# Fitting a minibinder to the helical face of a DUF4168 protein

The surface this binder covers is mostly helical, with leucines, isoleucines and aromatic rings set among glutamates and glutamines. It belongs to a DUF4168 domain-containing protein from Cyanophyceae, and the starting design meets it with four helices in a chain of 71 residues.

Target sequence: MPVGLAENLPNSQPEAAIEQPFTNGLSANDISSEKVSQFVQAYLQVLGLIERREGDLQAAETESESLQVQQEIEAEAFAAIEATGLTPQEYLQLLGVANTDPEFGERIAIQLQEAID

Starting binder: REKIDALLARISSKTKDLLAKSMRKFIEENRESDDELAIIRAGLLYGTLFKFDDEKSGLVREFMKIFPRVQ

Predicted complex (target, then binder):
């Protein structure tokens, strides 16, 4: 029986413990290549989902109906993003970085422009 | 940017206004929520639609204040 206090893991070094075998994950360098490509693909798919459901959103007669359509879009977006190889958390992290880092935001916009055509 | 604007223009202003109203309500109702999945899913819809919307990108910044709790 664990004693109720957090005795699980020492400081360790939560993430930093193994930090040093640099993960392949969300370092700034990884954000610059494959993750950007996955993000661009996911963004276009999700925007298309929203466009396809616009009629259903406008036809909704109650807030409850509108919310149901929105939640359906959310579920489909979740699956579409995972299909590109990103997790939904990574997708939102990239959106957030694009909002706070102008150079990254510009890279995203350029890549989106290239992917649209 | 022109192509992104063209894609966003395919979605009507009425729909964007409806979703922005829904987004404001979500932010208010979920300021202290710990339902990480619901916050992530809502962000997929709202963040995608409004990231490049000049008039409503401020709502995305407000939404992201909720999201950092799940990062």
């Amino acid at each position: 029986m664990p004693v109720g206090l957090a005795e699980n893991l020492p400081n360790s070094q939560p993430e930093a413990a193994i930090e040093q075998p640099f993960t392949n994950g969300l370092s700034a360098n990884d954000i610059s290549s494959e993750k950007v490509s996955q993000f661009v693909q996911a963004y276009l798919q999700v925007l298309g989902l929203i466009e396809r459901r616009e009629g259903d959103l406008q036809a909704a007669e109650t807030e409850s109906e509108s919310l149901q359509v929105q939640q359906e879009i959310e579920a489909e977006a979740f699956a579409a993003i995972e299909a590109t190889g990103l997790t939904p958390q990574e997708y939102l992290q990239l959106l957030g970085v694009a909002n706070t880092d102008p150079e990254f935001g510009e890279r995203i916009a350029i890549q989106l422009q290239e992917a649209i055509d | 940017r022109e192509k992104i604007d063209a894609l966003l223009a395919r979605i009507s202003s009425k729909t964007k206004d409806l979703l922005a109203k829904s987004m404001r309500k979500f932010i208010e109702e979920n300021r202290e929520s710990d339902d990480e999945l619901a916050i992530i899913r809502a962000g997929l819809l709202y963040g995608t639609l409004f990231k490049f919307d000049d008039e409503k990108s401020g709502l995305v910044r407000e939404f992201m204040k909720i999201f950092p709790r799940v990062q």

Every structure and binding change here is a computational prediction, not an experimental observation. Each variant is built from and compared with the reference, the best design so far. Mutations are always in the binder, and target residues are labelled as such.

## 1. R10K/I40F/L49F

Where R10K/I40F/L49F is made, the binder's predicted affinity falls sharply. K10 still lies against target E51, F40 keeps the isoleucine's partners, target P88, Q89 and L92, and F49 settles onto target I50, which the leucine only grazes. Meanwhile, binder K3 and I4 lose backbone hydrogen bonds to target Q113. The larger rings may shift the binder, but no mutation can be singled out.

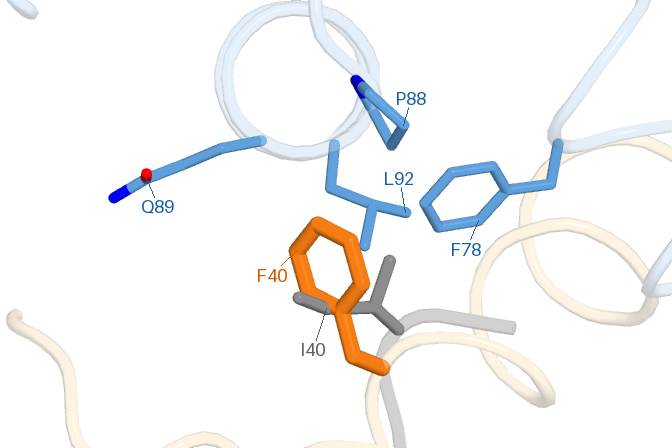
I40F beside target F78, P88, Q89 and L92, with the old side chain in gray, the new one in orange and target residues in blue. Here and below, any dashes link polar atoms that lie close in one sampled model; only those that persist from model to model count as bonds in the text.

## 2. F67W

F67W leaves the design a weaker predicted binder. In helix 4, the phenylalanine rests on target L92 and Q93, while the tryptophan keeps only L92. The bigger ring seems to sit less well in these particular surroundings, and the starting design remains the reference.

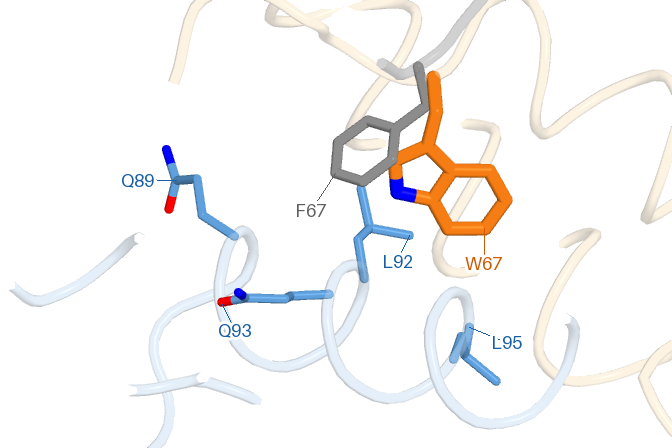
F67W with target Q89, L92, Q93 and L95.

## 3. R61K/M64Y/P68L

R61K/M64Y/P68L is predicted to improve binding. Neither R61 nor P68 holds a steady target contact, but K61, Y64 and L68 all gather around F22 in a target loop. Y64 also keeps the methionine's contact with target G96, trades target L95 for L92, and hydrogen-bonds to the latter's backbone.

Covering the loop's aromatic ring plausibly helps, as might removing a proline from helix 4, though the credit belongs to the set. This variant becomes the reference.

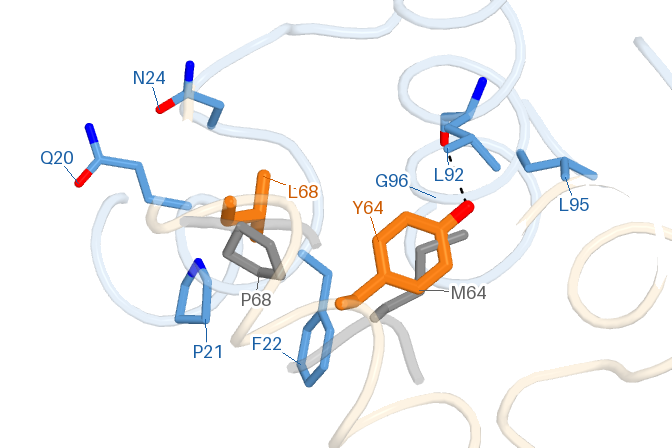
M64Y and P68L near target F22, N24, L92, L95 and G96.

## 4. L45P

With L45P, computed affinity drops. Proline touches the same target residues as leucine, I50, I73 and E74, so the local contacts do not explain the loss. Proline lacks a backbone NH and probably strains helix 3. Farther off, binder R10 loses its salt bridge to target E51.

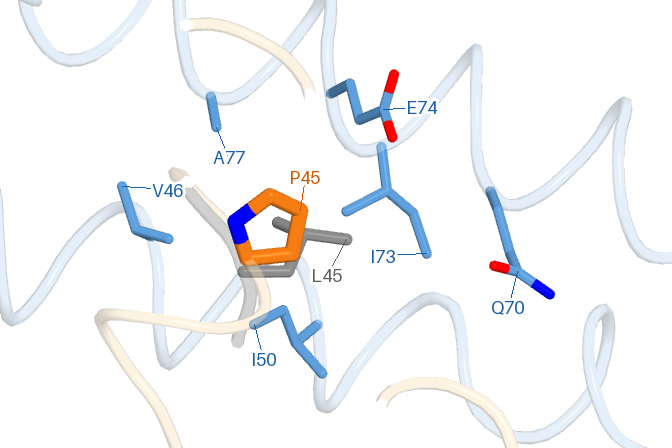
L45P among target I50, Q70, I73 and E74.

## 5. I11Y

I11Y makes for a weaker binder in the model. The isoleucine, in the loop after helix 1, nestles against target L47, I50 and E51. Tyrosine keeps these and adds a hydrogen bond to the backbone of target L47, but neighbouring binder R10 no longer rests on target E51. The added bulk may cost more than the bond returns.

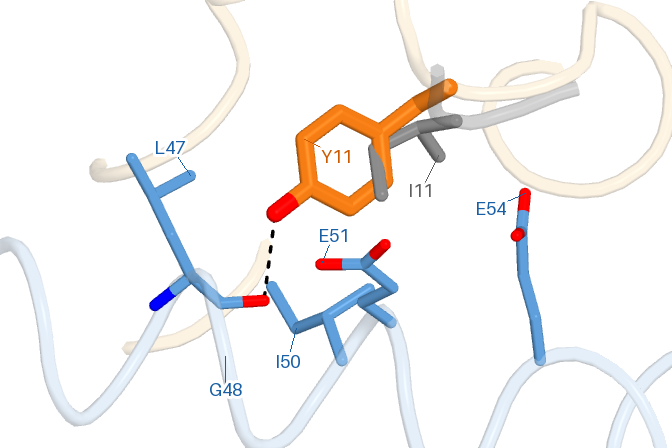
I11Y with target L47, I50, E51 and E54.

## 6. F67W

F67W, made on the current reference, is expected to improve binding. Both rings lie against target Q89, L92 and Q93, so tryptophan now gives up no partner and may cover the patch more fully. Binder K3 and I4 also regain their backbone hydrogen bonds to target Q113.

The same mutation is unfavourable in variant 2, so its effect depends on the other changes in helix 4. The reference now carries R61K/M64Y/F67W/P68L.

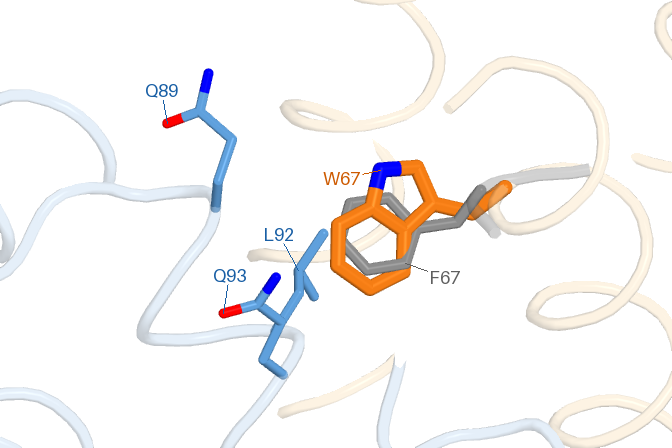
F67W against target Q89, L92 and Q93.

## 7. Y46Q/G47D/T48L

Where Y46Q/G47D/T48L is made, modelled affinity plunges. T48 fits against target Y43, V46 and L47, with hydrogen bonds to target Y43 and Y91, whereas L48 reaches only target I50. Q46 gives up the tyrosine's hydrogen bond to target Q70 and touches target L95 instead. D47 adds bonds to target Y43 and N99 that glycine lacks, but these apparently cannot make up for a reseated helix 3.

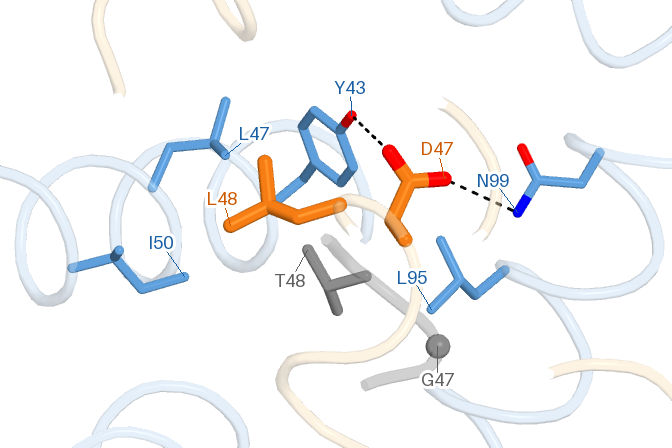
T48L and G47D near target Y43, L47, I50, L95 and N99, with the old binder laid onto the new pose.

## 8. I4T/L44V/Y46I

I4T/L44V/Y46I leaves a much weaker predicted binder. L44 fills a hydrophobic pocket formed by target A77, F78, I81, P88, Y91 and L92, and the shorter valine loses A77, F78 and P88. T4 merely brushes target A109 and L112, where isoleucine sits snugly, and I46 cannot replace the tyrosine's hydrogen bond to target Q70. Any of these losses could contribute.

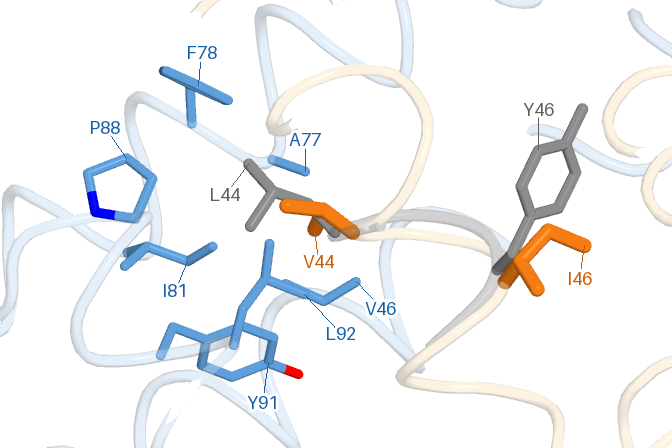
L44V and Y46I, shown with target A77, F78, I81, P88, Y91 and L92.

## 9. K51W

K51W is predicted to impair binding severely. The lysine runs along target Y43, L95 and A98 and hydrogen-bonds to target N99. Tryptophan exchanges N99 for target I108, while distant binder R41 loses its salt bridge to target E74 and its bond to the backbone of target Q71. That suggests the bulky ring disturbs the fit well beyond its own loop.

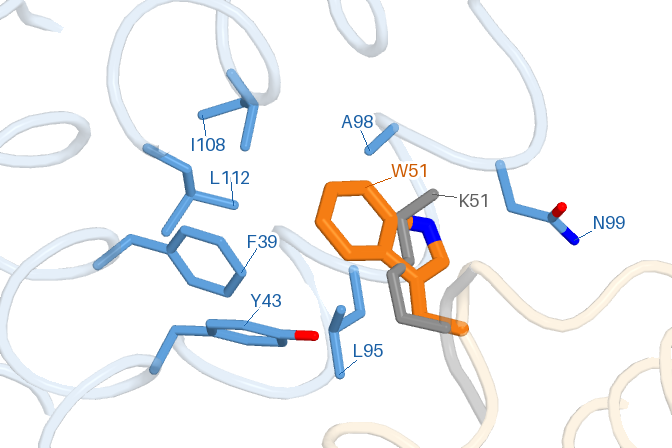
K51W among target Y43, L95, A98, N99 and I108.

## 10. Y64L

With Y64L, predicted affinity is about the same. Leucine touches target G96 and N99, giving up the tyrosine's contact with target F22 and its hydrogen bonds to the backbone of target L92 and G96. Binder K51 also loses its bond to target N99. These interactions appear dispensable here, but with no gain the reference keeps Y64.

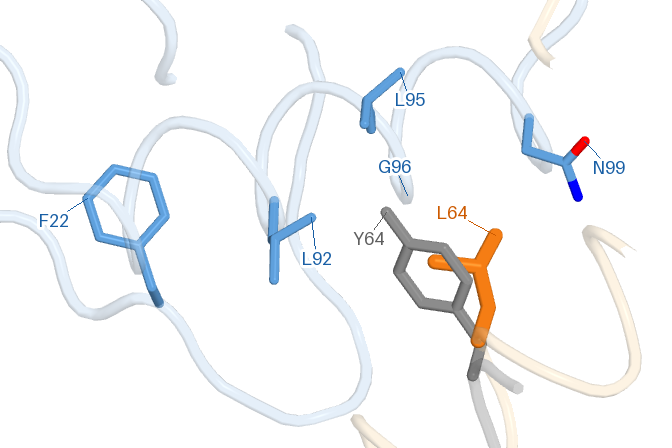
Y64L with target F22, L92, G96 and N99.

## 11. K3E/L8V/L45D

K3E/L8V/L45D yields a far weaker binder in the model, which cannot place it reliably on the target. In the reference, K3 lies on target Q113 and I116, L8 on target L47, and L45 on target I50, Q70 and E74. Burying aspartate beside that glutamate is a likely problem, though its effect is not isolated.

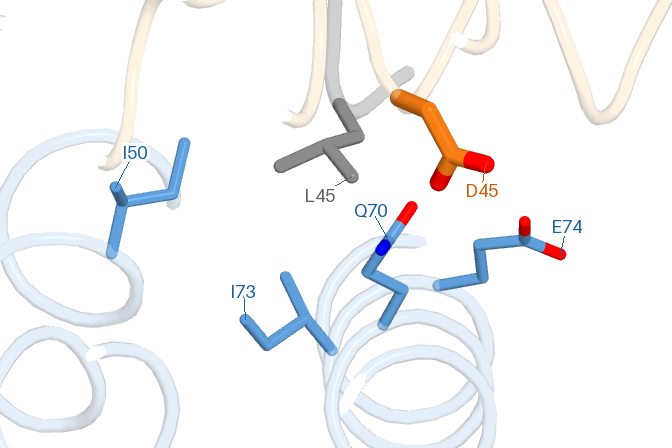
L45D with target I50, Q70, I73 and E74.

## 12. L19N

L19N is expected to impair binding greatly. The leucine in helix 2 leans on target L57 and Q70. With asparagine, the binder's position is too uncertain to assign contacts. A short polar amide is presumably a poor substitute where leucine meets leucine, and it may also destabilize the helix.

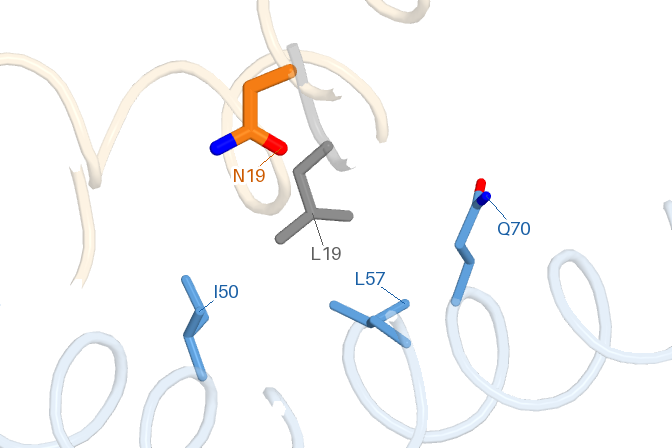
L19N near target I50, L57 and Q70.

## 13. I40V

Where I40V is made, computed affinity is essentially preserved. Valine lets go of target Q89 but still meets target P88 and L92, suggesting that those nonpolar partners matter more. The reference retains I40.

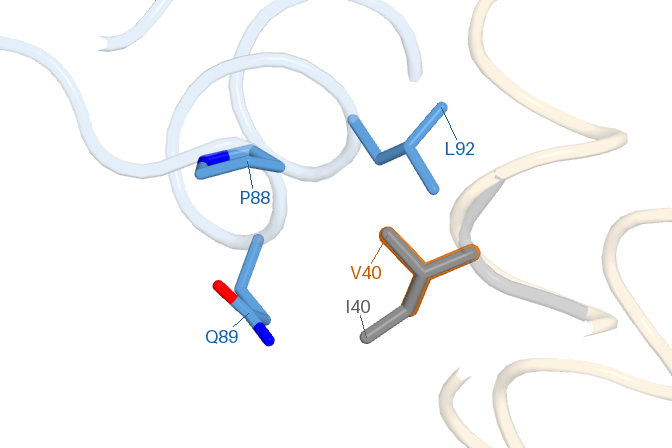
I40V beside target P88, Q89 and L92.

## 14. L37E

L37E leaves the design a much weaker predicted binder. Leucine covers target F78, while glutamate hardly reaches it. Along the same helix, binder R41 loses its links to target Q71 and E74's charge, and binder Y46 its hydrogen bond to target Q70. A carboxylate suits an aromatic face poorly and may loosen this whole stretch.

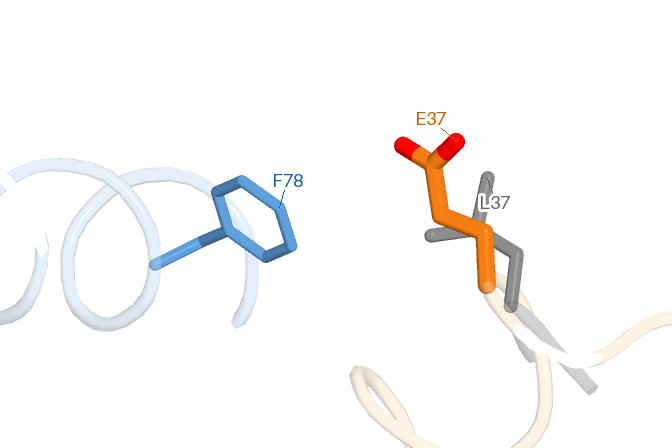
L37E next to target F78.

## 15. L37I/W67F/L68R

L37I/W67F/L68R impairs binding, according to the model. I37 loses the leucine's hold on target F78, and binder R41 again loses its salt bridge to target E74. F67 keeps the tryptophan's partners and adds target F22, while R68, like the leucine, only skims that loop. Shape may matter at position 37, but this variant also undoes the favourable F67W.

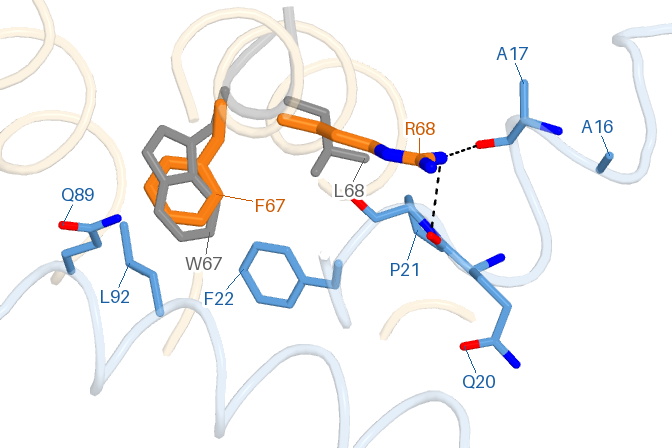
W67F and L68R near target Q20, P21, F22, Q89 and L92.

## 16. L8N/K14Q/L68V

With L8N/K14Q/L68V, predicted affinity falls steeply. N8 abandons the leucine's contact with target L47, whereas Q14 stays on target Q58 and V68 engages target F22 more firmly. Lost hydrophobic packing at position 8 is the most plausible cause, although the mutations are not tested separately.

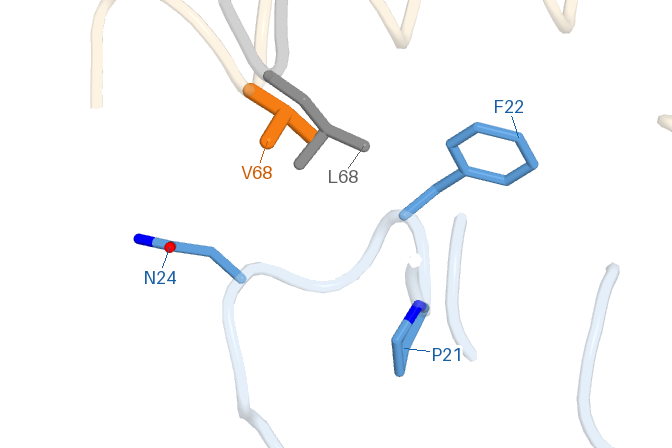
L68V with target P21, F22 and N24.

## The best design

The best design is variant 6, which carries R61K/M64Y/F67W/P68L, all in helix 4. It is predicted to bind far better than the start, and its interface is modelled with confidence.

Final binder: REKIDALLARISSKTKDLLAKSMRKFIEENRESDDELAIIRAGLLYGTLFKFDDEKSGLVKEFYKIWLRVQ

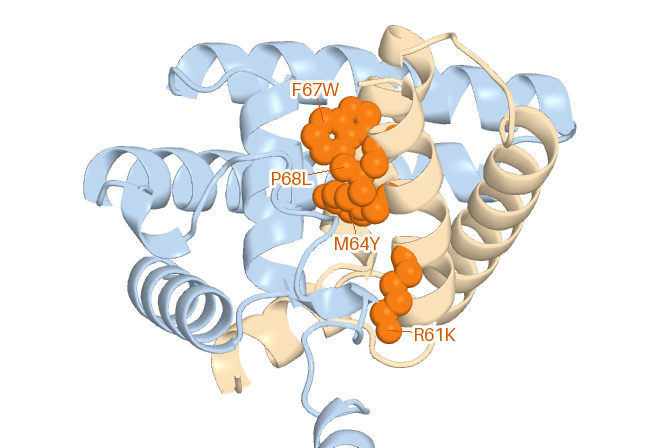
The final complex, with the target in pale blue, the binder in pale orange and side chains that differ from the start as orange spheres.

## What this target wants

The predictions favor hydrophobic side chains of the right size against the target's helices. Single mutations support binder L19 on target L57, L37 on target F78, and I11 and L45 around target I50. Combined mutations suggest, less directly, keeping binder I4 by target L112, L8 on target L47 and L44 in its pocket.

Among polar residues, the predictions favor a slender lysine at binder position 51. They also hint at preserving binder T48's hydrogen bond to target Y91, Y46's to target Q70, and R41's salt bridge to target E74.

The modelled gains come from helix 4, with K61, Y64 and L68 introduced together near target F22, and tryptophan at position 67 once they are present. Binder position 64 also accepts leucine, and position 40 valine. The changes to avoid are charged or polar replacements for the interface leucines, proline within helix 3, and large rings at binder positions 11 and 51.